The chemical problem posed by this site on an ABM domain-containing protein was one of mixed character. Acidic and basic side chains lay among aromatic residues, prolines and exposed backbone, so a binder had to cover nonpolar surface without stranding polar groups.

Target sequence: MFGTIAKMKFKPGSVEKMQASMKEFEGRQVKGFLFNTVYRSQADPDEVWLVIGFEDEASYRANADNPETDRMARQMQEMMVAPPEWHDGEIVSMQRAEDRART

Starting binder sequence: SPLARRARRAARRLRELEEAFERVLAAGMPPAETLRRLQRLKREITELIGEYERVMAEHPSNIDAEAKRVLHDLYVFKQILKWWVIYYELKV

Backbone model:
């Protein structure tokens, strides 16, 4: 599993617009996509942390070259004050409550 | 090994591209000129990745942690450039 933790800074008032549009993006089927989780910083309400996971690095990198991903990136950038800060890495562990119930 | 030499060469080229990127952002040029320079850097990193991946494919048994780390760093820089290109495209 491979993915990123991205720090994103939004224009004032734009985080709410981003939230409203996330429904559209969440419905899309992307090869190798596993999950995303979006945090809003308590310290700065215009700062968002995007956490994304893919099956492998190859699928993560291939998604970056997808034209639909480019369209989503442009829509997102329009609401942001600067490009994201990317923290790409291997996902070495992921556990959910339902996974822990299995023995 | 041939792959290890190419990995070190790719890493040196990446540092040169990263330095050029920093200079482009620091230069204070108009958005259209900044965009043209960032697009050139994006083409250069894309070409470097392609060259390096071909070498890796030719030497699959020699792929080690260093070779993978270099490829990783190239892709991280390409992603940074992609988003800065978009940022300046929206300013033009």
């Amino acid at each position: 599993m491979f993915g990123t933790i991205a720090k994103m800074k939004f224009k004032p008032g734009s985080v709410e617009k981003m939230q409203a549009s996330m429904k559209e993006f969440e419905g899309r089927q992307v090869k190798g996509f596993l999950f995303n989780t979006v945090y809003r910083s308590q310290a700065d309400p215009d700062e968002v942390w995007l956490v994304i996971g893919f099956e492998d690095e190859a699928s993560y990198r291939a998604n970056a070259d997808n034209p639909e991903t480019d369209r989503m990136a442009r829509q997102m950038q329009e609401m942001m004050v600067a490009p994201p800060e990317w923290h790409d890495g291997e996902i070495v562990s992921m556990q959910r409550a339902e996974d822990r119930a299995r023995t | 090994s041939p792959l290890a030499r190419r990995a070190r060469r790719a890493a040196r080229r990446l540092r040169e591209l990263e330095e050029a990127f920093e200079r482009v952002l620091a230069a204070g040029m108009p958005p259209a000129e900044t965009l043209r320079r960032l697009q050139r850097l994006k083409r250069e990193i894309t070409e470097l990745i392609g060259e390096y991946e071909r070498v890796m494919a030719e030497h699959p048994s020699n792929i080690d942690a260093e070779a993978k780390r270099v490829l990783h760093d190239l892709y991280v820089f390409k992603q940074i450039l992609k988003w800065w290109v978009i940022y300046y495209e929206l300013k033009v």

The 92-residue minibinder met the target through its third helix. Each design introduced binder substitutions into the template, meaning the best design so far. All structures, and all gains or losses in binding, were computational estimates rather than measurements.

## Design 1

Applied to the starting template, Leu90Asp was predicted to disfavor binding. Leucine had rested against target Gln77 and Glu78, whereas aspartate made no lasting contact, plausibly because a short carboxylate was ill suited to an acidic neighbor. Binder His72 also traded target Phe2 and Glu57 for Asp88. Leu90 was retained.

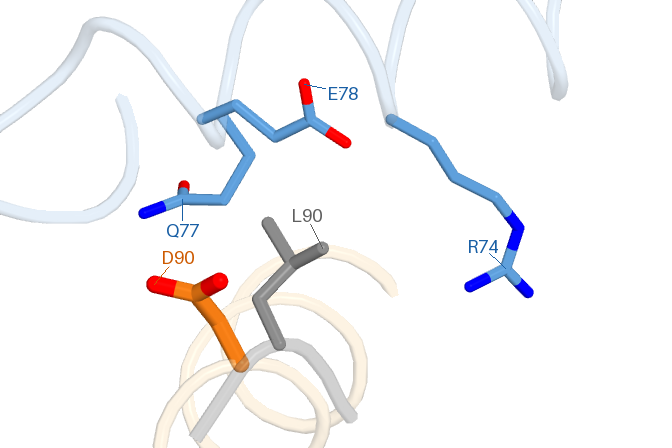
Leu90Asp near target Arg74, Gln77 and Glu78, with the old side chain gray, the new one orange and target residues blue. Each close-up shows one of several predicted models, with close polar atoms joined by dashes; some don't hold up in repeat predictions, and the text doesn't count them.

## Design 2

Next to the template, the Lys78Val/Gln79Phe variant was modelled to bind worse. Lys78 had formed a salt bridge with target Asp65, and Gln79 had hydrogen-bonded to target Tyr60 and Asp88. Neither nonpolar replacement could supply those bonds, but the variant could not be placed reliably, and the template stood.

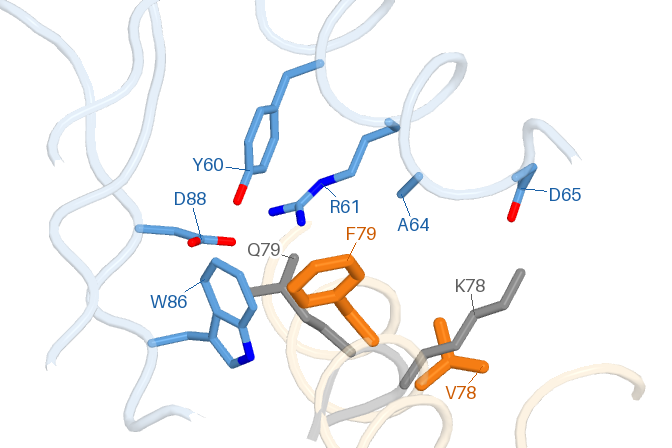
Lys78Val and Gln79Phe with target Tyr60, Arg61, Asp65, Trp86 and Asp88.

## Design 3

Ile80Lys with Glu89Lys appeared, by computation, to impair binding. Ile80 had only grazed target Trp86, while Glu89 had paired with target Arg74. Neither lysine held a contact, and the charge reversal beside arginine was a likely contributor. Both were discarded.

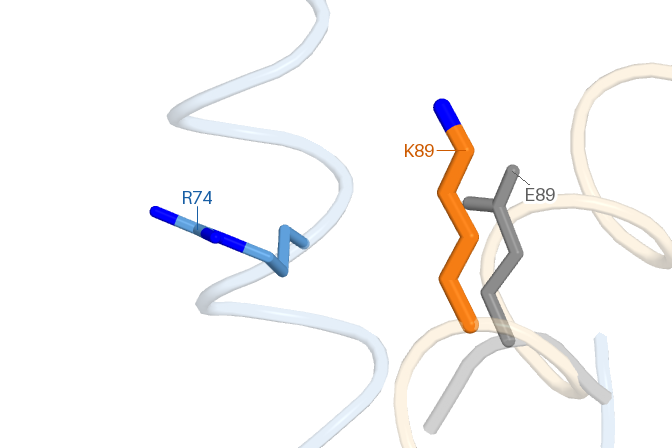
Glu89Lys with target Arg74.

## Design 4

Per the model, binding after Tyr87Thr moved upward. Tyrosine had lain across target Gln77, Ala82 and Pro83; threonine instead hydrogen-bonded to Gln77. The binder shifted, and its Trp83 gained a backbone hydrogen bond to Gln77 and packing against target Met80 and Ala82. The smaller side chain may have let tryptophan settle there, outweighing contacts lost at binder His72 and Gln79. This design became the template.

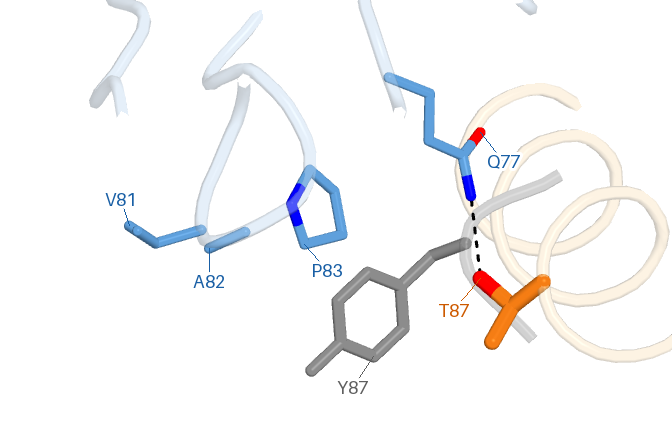
Tyr87Thr with target Gln77, Ala82 and Pro83.

## Design 5

Tyr75Glu strongly disfavored predicted binding. Both residues lay against target Arg61, but glutamate formed no salt bridge despite its opposite charge. An aromatic face can stack on a guanidinium group, an interaction that may have been lost here. Tyr75 was kept.

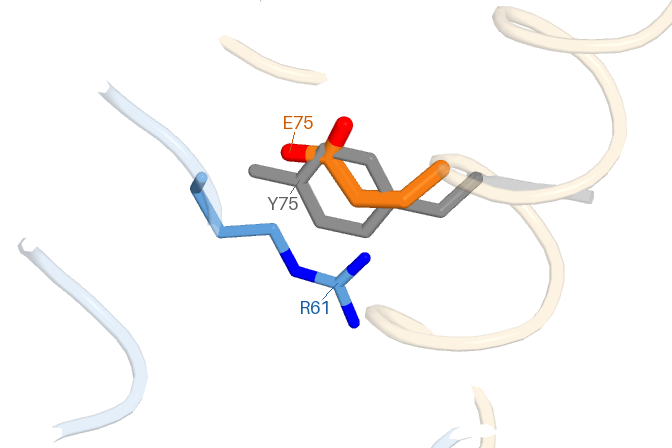
Tyr75Glu with target Arg61.

## Design 6

The Tyr75Phe/Trp83Pro variant was expected to bind less well than the template. Phenylalanine still met target Arg61. Proline kept the backbone bond to target Gln77 and touched Pro83 and Pro84, but gave up tryptophan's packing on Gln77, Met80 and Ala82. Reduced coverage and proline's helix-breaking tendency were plausible causes, although neither substitution was isolated. The pair was dropped.

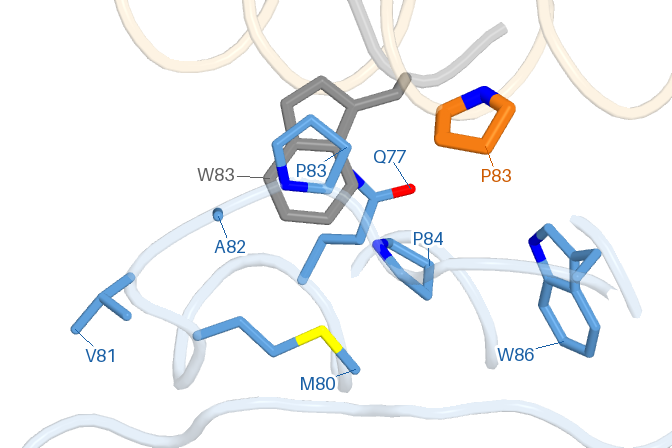
Trp83Pro with target Gln77, Met80, Ala82, Pro83 and Pro84.

## Design 7

Ala11Glu with Gln79Lys appeared in the model to improve binding. In the template, Gln79 merely packed against target Trp86. Lysine kept that contact and added a hydrogen bond to target Tyr60 and a salt bridge to Asp88, despite the nearby positive charge of Arg61. Position 11, in the first helix, made no stable contact, so lysine was the likelier, though unproven, source of the gain. Both were carried forward.

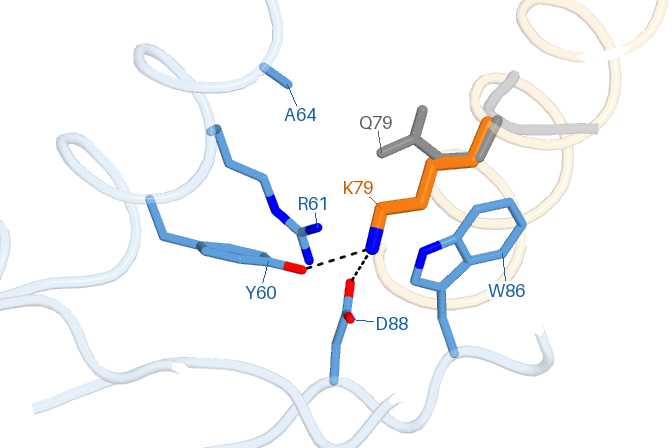
Gln79Lys with target Tyr60, Arg61, Trp86 and Asp88.

## Design 8

After Ile86Leu and Thr87Leu, computed binding moved sharply downward. Position 86 exchanged target Gln77 for Ala73 while remaining on Arg74, and Leu87 replaced the hydrogen bond to Gln77 with nonpolar contact. Binder Trp83 gained other packing but lost its bond to Gln77 and its contact with target Met80. Renewed bulk at 87 may have displaced it. The template was unchanged.

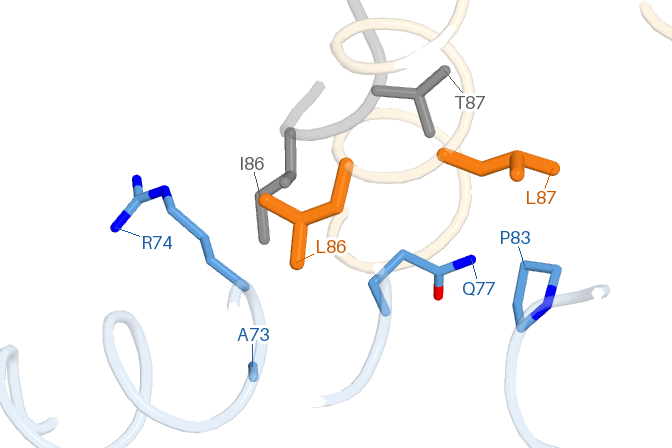
Ile86Leu and Thr87Leu with target Ala73, Arg74, Gln77 and Pro83.

## Design 9

Applied to the current template, Tyr75Glu was predicted to disfavor binding strongly. As in Design 5, glutamate touched target Arg61 without forming an ion pair, suggesting that charge alone could not replace the ring. It was not adopted.

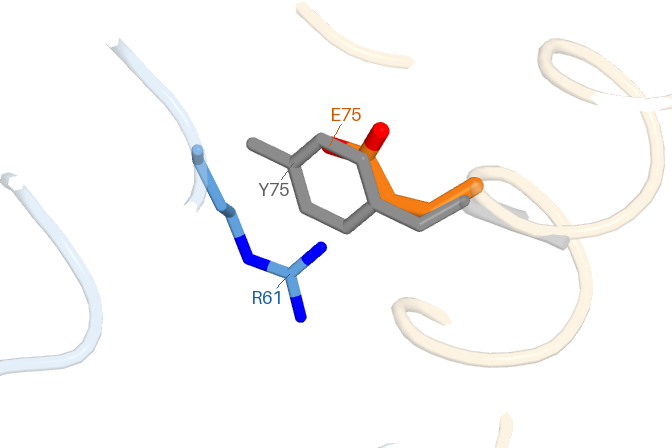
Tyr75Glu beside target Arg61.

## Design 10

Next to the template, the Lys78His/Ile80Met variant had far weaker predicted binding. It replaced the lysine paired with target Asp65 and the isoleucine at the edge of target Trp86. No dependable binding arrangement emerged, so contacts could not explain the decline. Neither substitution was kept.

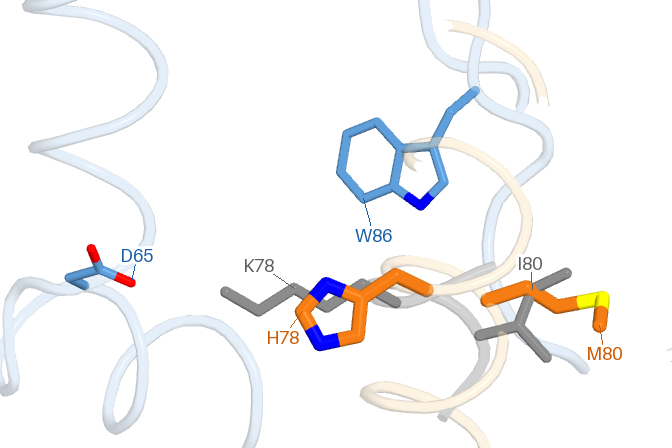
Lys78His and Ile80Met with target Asp65 and Trp86.

## Design 11

Lys79Leu appeared to impair modelled binding severely. Leucine preserved the packing on target Trp86 but could bond to neither Tyr60 nor Asp88. This single substitution suggested that lysine's ammonium group mattered beyond its hydrocarbon stem, and Lys79 remained.

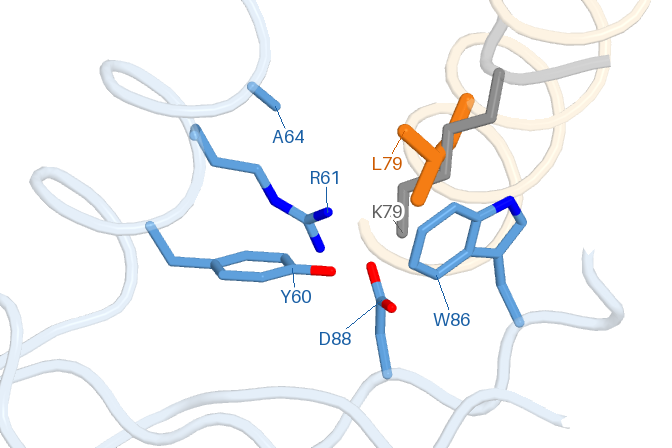
Lys79Leu with target Tyr60, Arg61, Trp86 and Asp88.

## Design 12

Per the model, Lys79Asp with Ile86Ser sent binding steeply downward. Aspartate hydrogen-bonded to target Trp86 but lost Tyr60 and Asp88, whose charge it now shared. Serine scarcely reached target Arg74 and Gln77, which isoleucine had covered. Either loss could have contributed, and the template was retained.

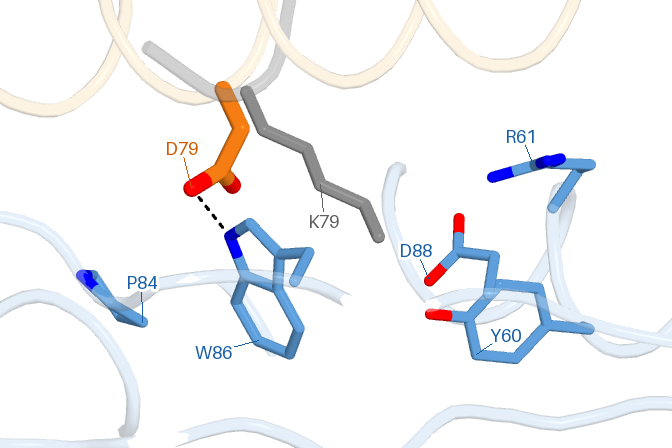
Lys79Asp with target Tyr60, Arg61, Trp86 and Asp88.

## Design 13

Together, Lys82Tyr and Glu89Lys disfavored computed binding. Lys82 had formed a salt bridge with target Asp70 and a hydrogen bond to the Ala64 backbone; tyrosine offered packing and a hydrogen bond to Asp70 only. Position 89 again lost target Arg74. Removing two ion pairs probably explained the decline, and both substitutions were set aside.

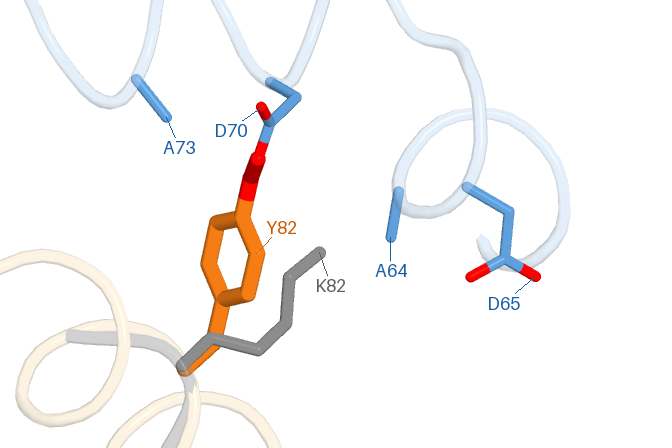
Lys82Tyr with target Ala64 and Asp70.

## Design 14

The Tyr75Ile/Trp83Tyr variant was predicted to bind far worse than the template. Isoleucine touched target Arg61 but offered no ring. Tyr83 kept most of tryptophan's contacts and hydrogen-bonded to the target Ala82 backbone, yet missed Met80. A new salt bridge from binder Glu53 to Arg61 did not compensate. The two effects could not be separated, and the template stood.

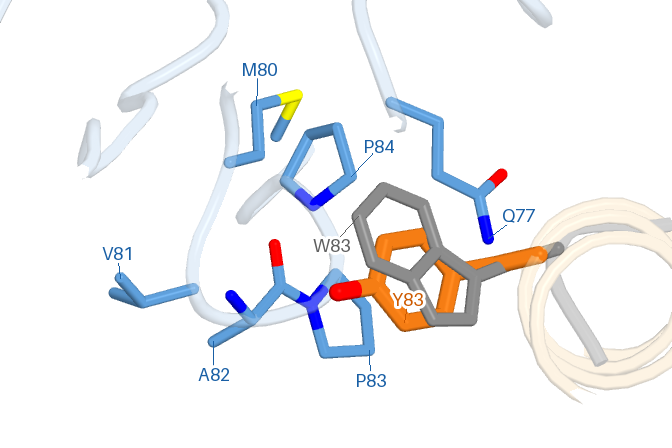
Trp83Tyr with target Gln77, Met80, Ala82, Pro83 and Pro84.

## Design 15

Tyr75Gln appeared to impair predicted binding greatly. Glutamine stayed against target Arg61, so the list of contacts alone gave no explanation. Because a neutral amide fared poorly, as glutamate had, the missing ring seemed a better explanation than the added charge. Tyr75 was retained.

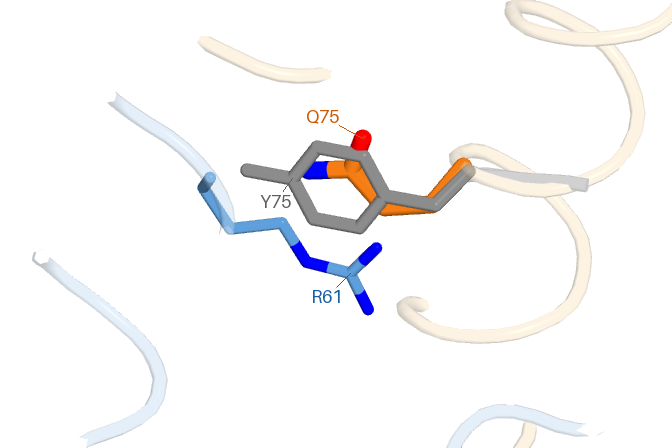
Tyr75Gln with target Arg61.

## Design 16

After Lys42Tyr and Val76Tyr, modelled binding moved upward. Valine had hardly reached target Trp86, whereas Tyr76 packed against it and hydrogen-bonded to its backbone, and binder Ile80 joined the packing. These gains apparently outweighed lost contacts from binder His72, Lys78 and Lys82 to target Asp88, Asp65 and Ala64, respectively. Position 42, in the second helix, had no persistent contact, though its contribution was not tested separately. Both were kept.

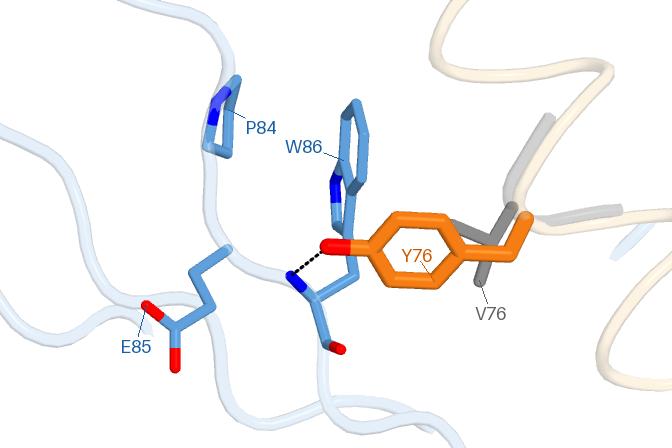
Val76Tyr with target Pro84, Glu85 and Trp86.

## Final design and site preferences

Design 16 was the best overall, carrying Ala11Glu, Lys42Tyr, Val76Tyr, Gln79Lys and Tyr87Thr. Its interface was modelled with confidence, and its predicted binding far exceeded that of the starting binder.

Final binder sequence: SPLARRARRAERRLRELEEAFERVLAAGMPPAETLRRLQRLYREITELIGEYERVMAEHPSNIDAEAKRVLHDLYYFKKILKWWVITYELKV

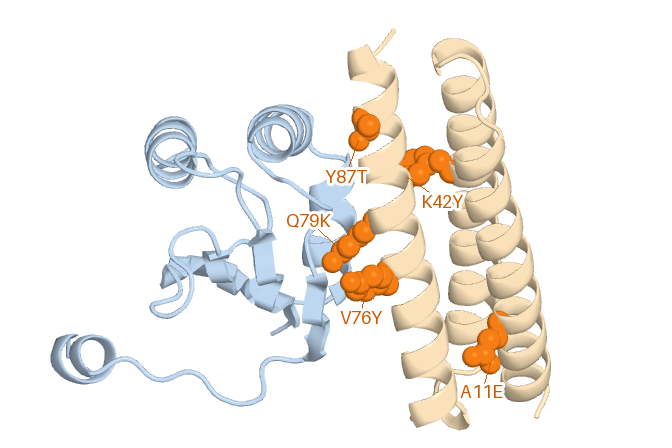
The final complex, with the target pale blue, the binder pale orange and side chains differing from the start as orange spheres.

The predictions favored an interface built on three binder aromatics: Tyr75 against target Arg61, Tyr76 on the side chain and backbone of target Trp86, and Trp83 across target Gln77, Met80, Ala82, Pro83 and Pro84. They also favored a small hydrogen-bonding residue, threonine, at 87, and nonpolar support from Ile80, Ile86 and Leu90. The preferred charges complemented the target, with Lys79 reaching Asp88 and Tyr60, Lys82 paired with Asp70, and Glu89 with Arg74. The Lys78 salt bridge was absent from the best design, although neither variant replacing that lysine could be placed reliably.

The predictions argued against nonaromatic residues at 75, leucine at 79, bulk at 87 and aspartate at 90. With less certainty, since these came only in paired substitutions, they also disfavored smaller residues at 83 or 86 and charge reversals at 79 or 89.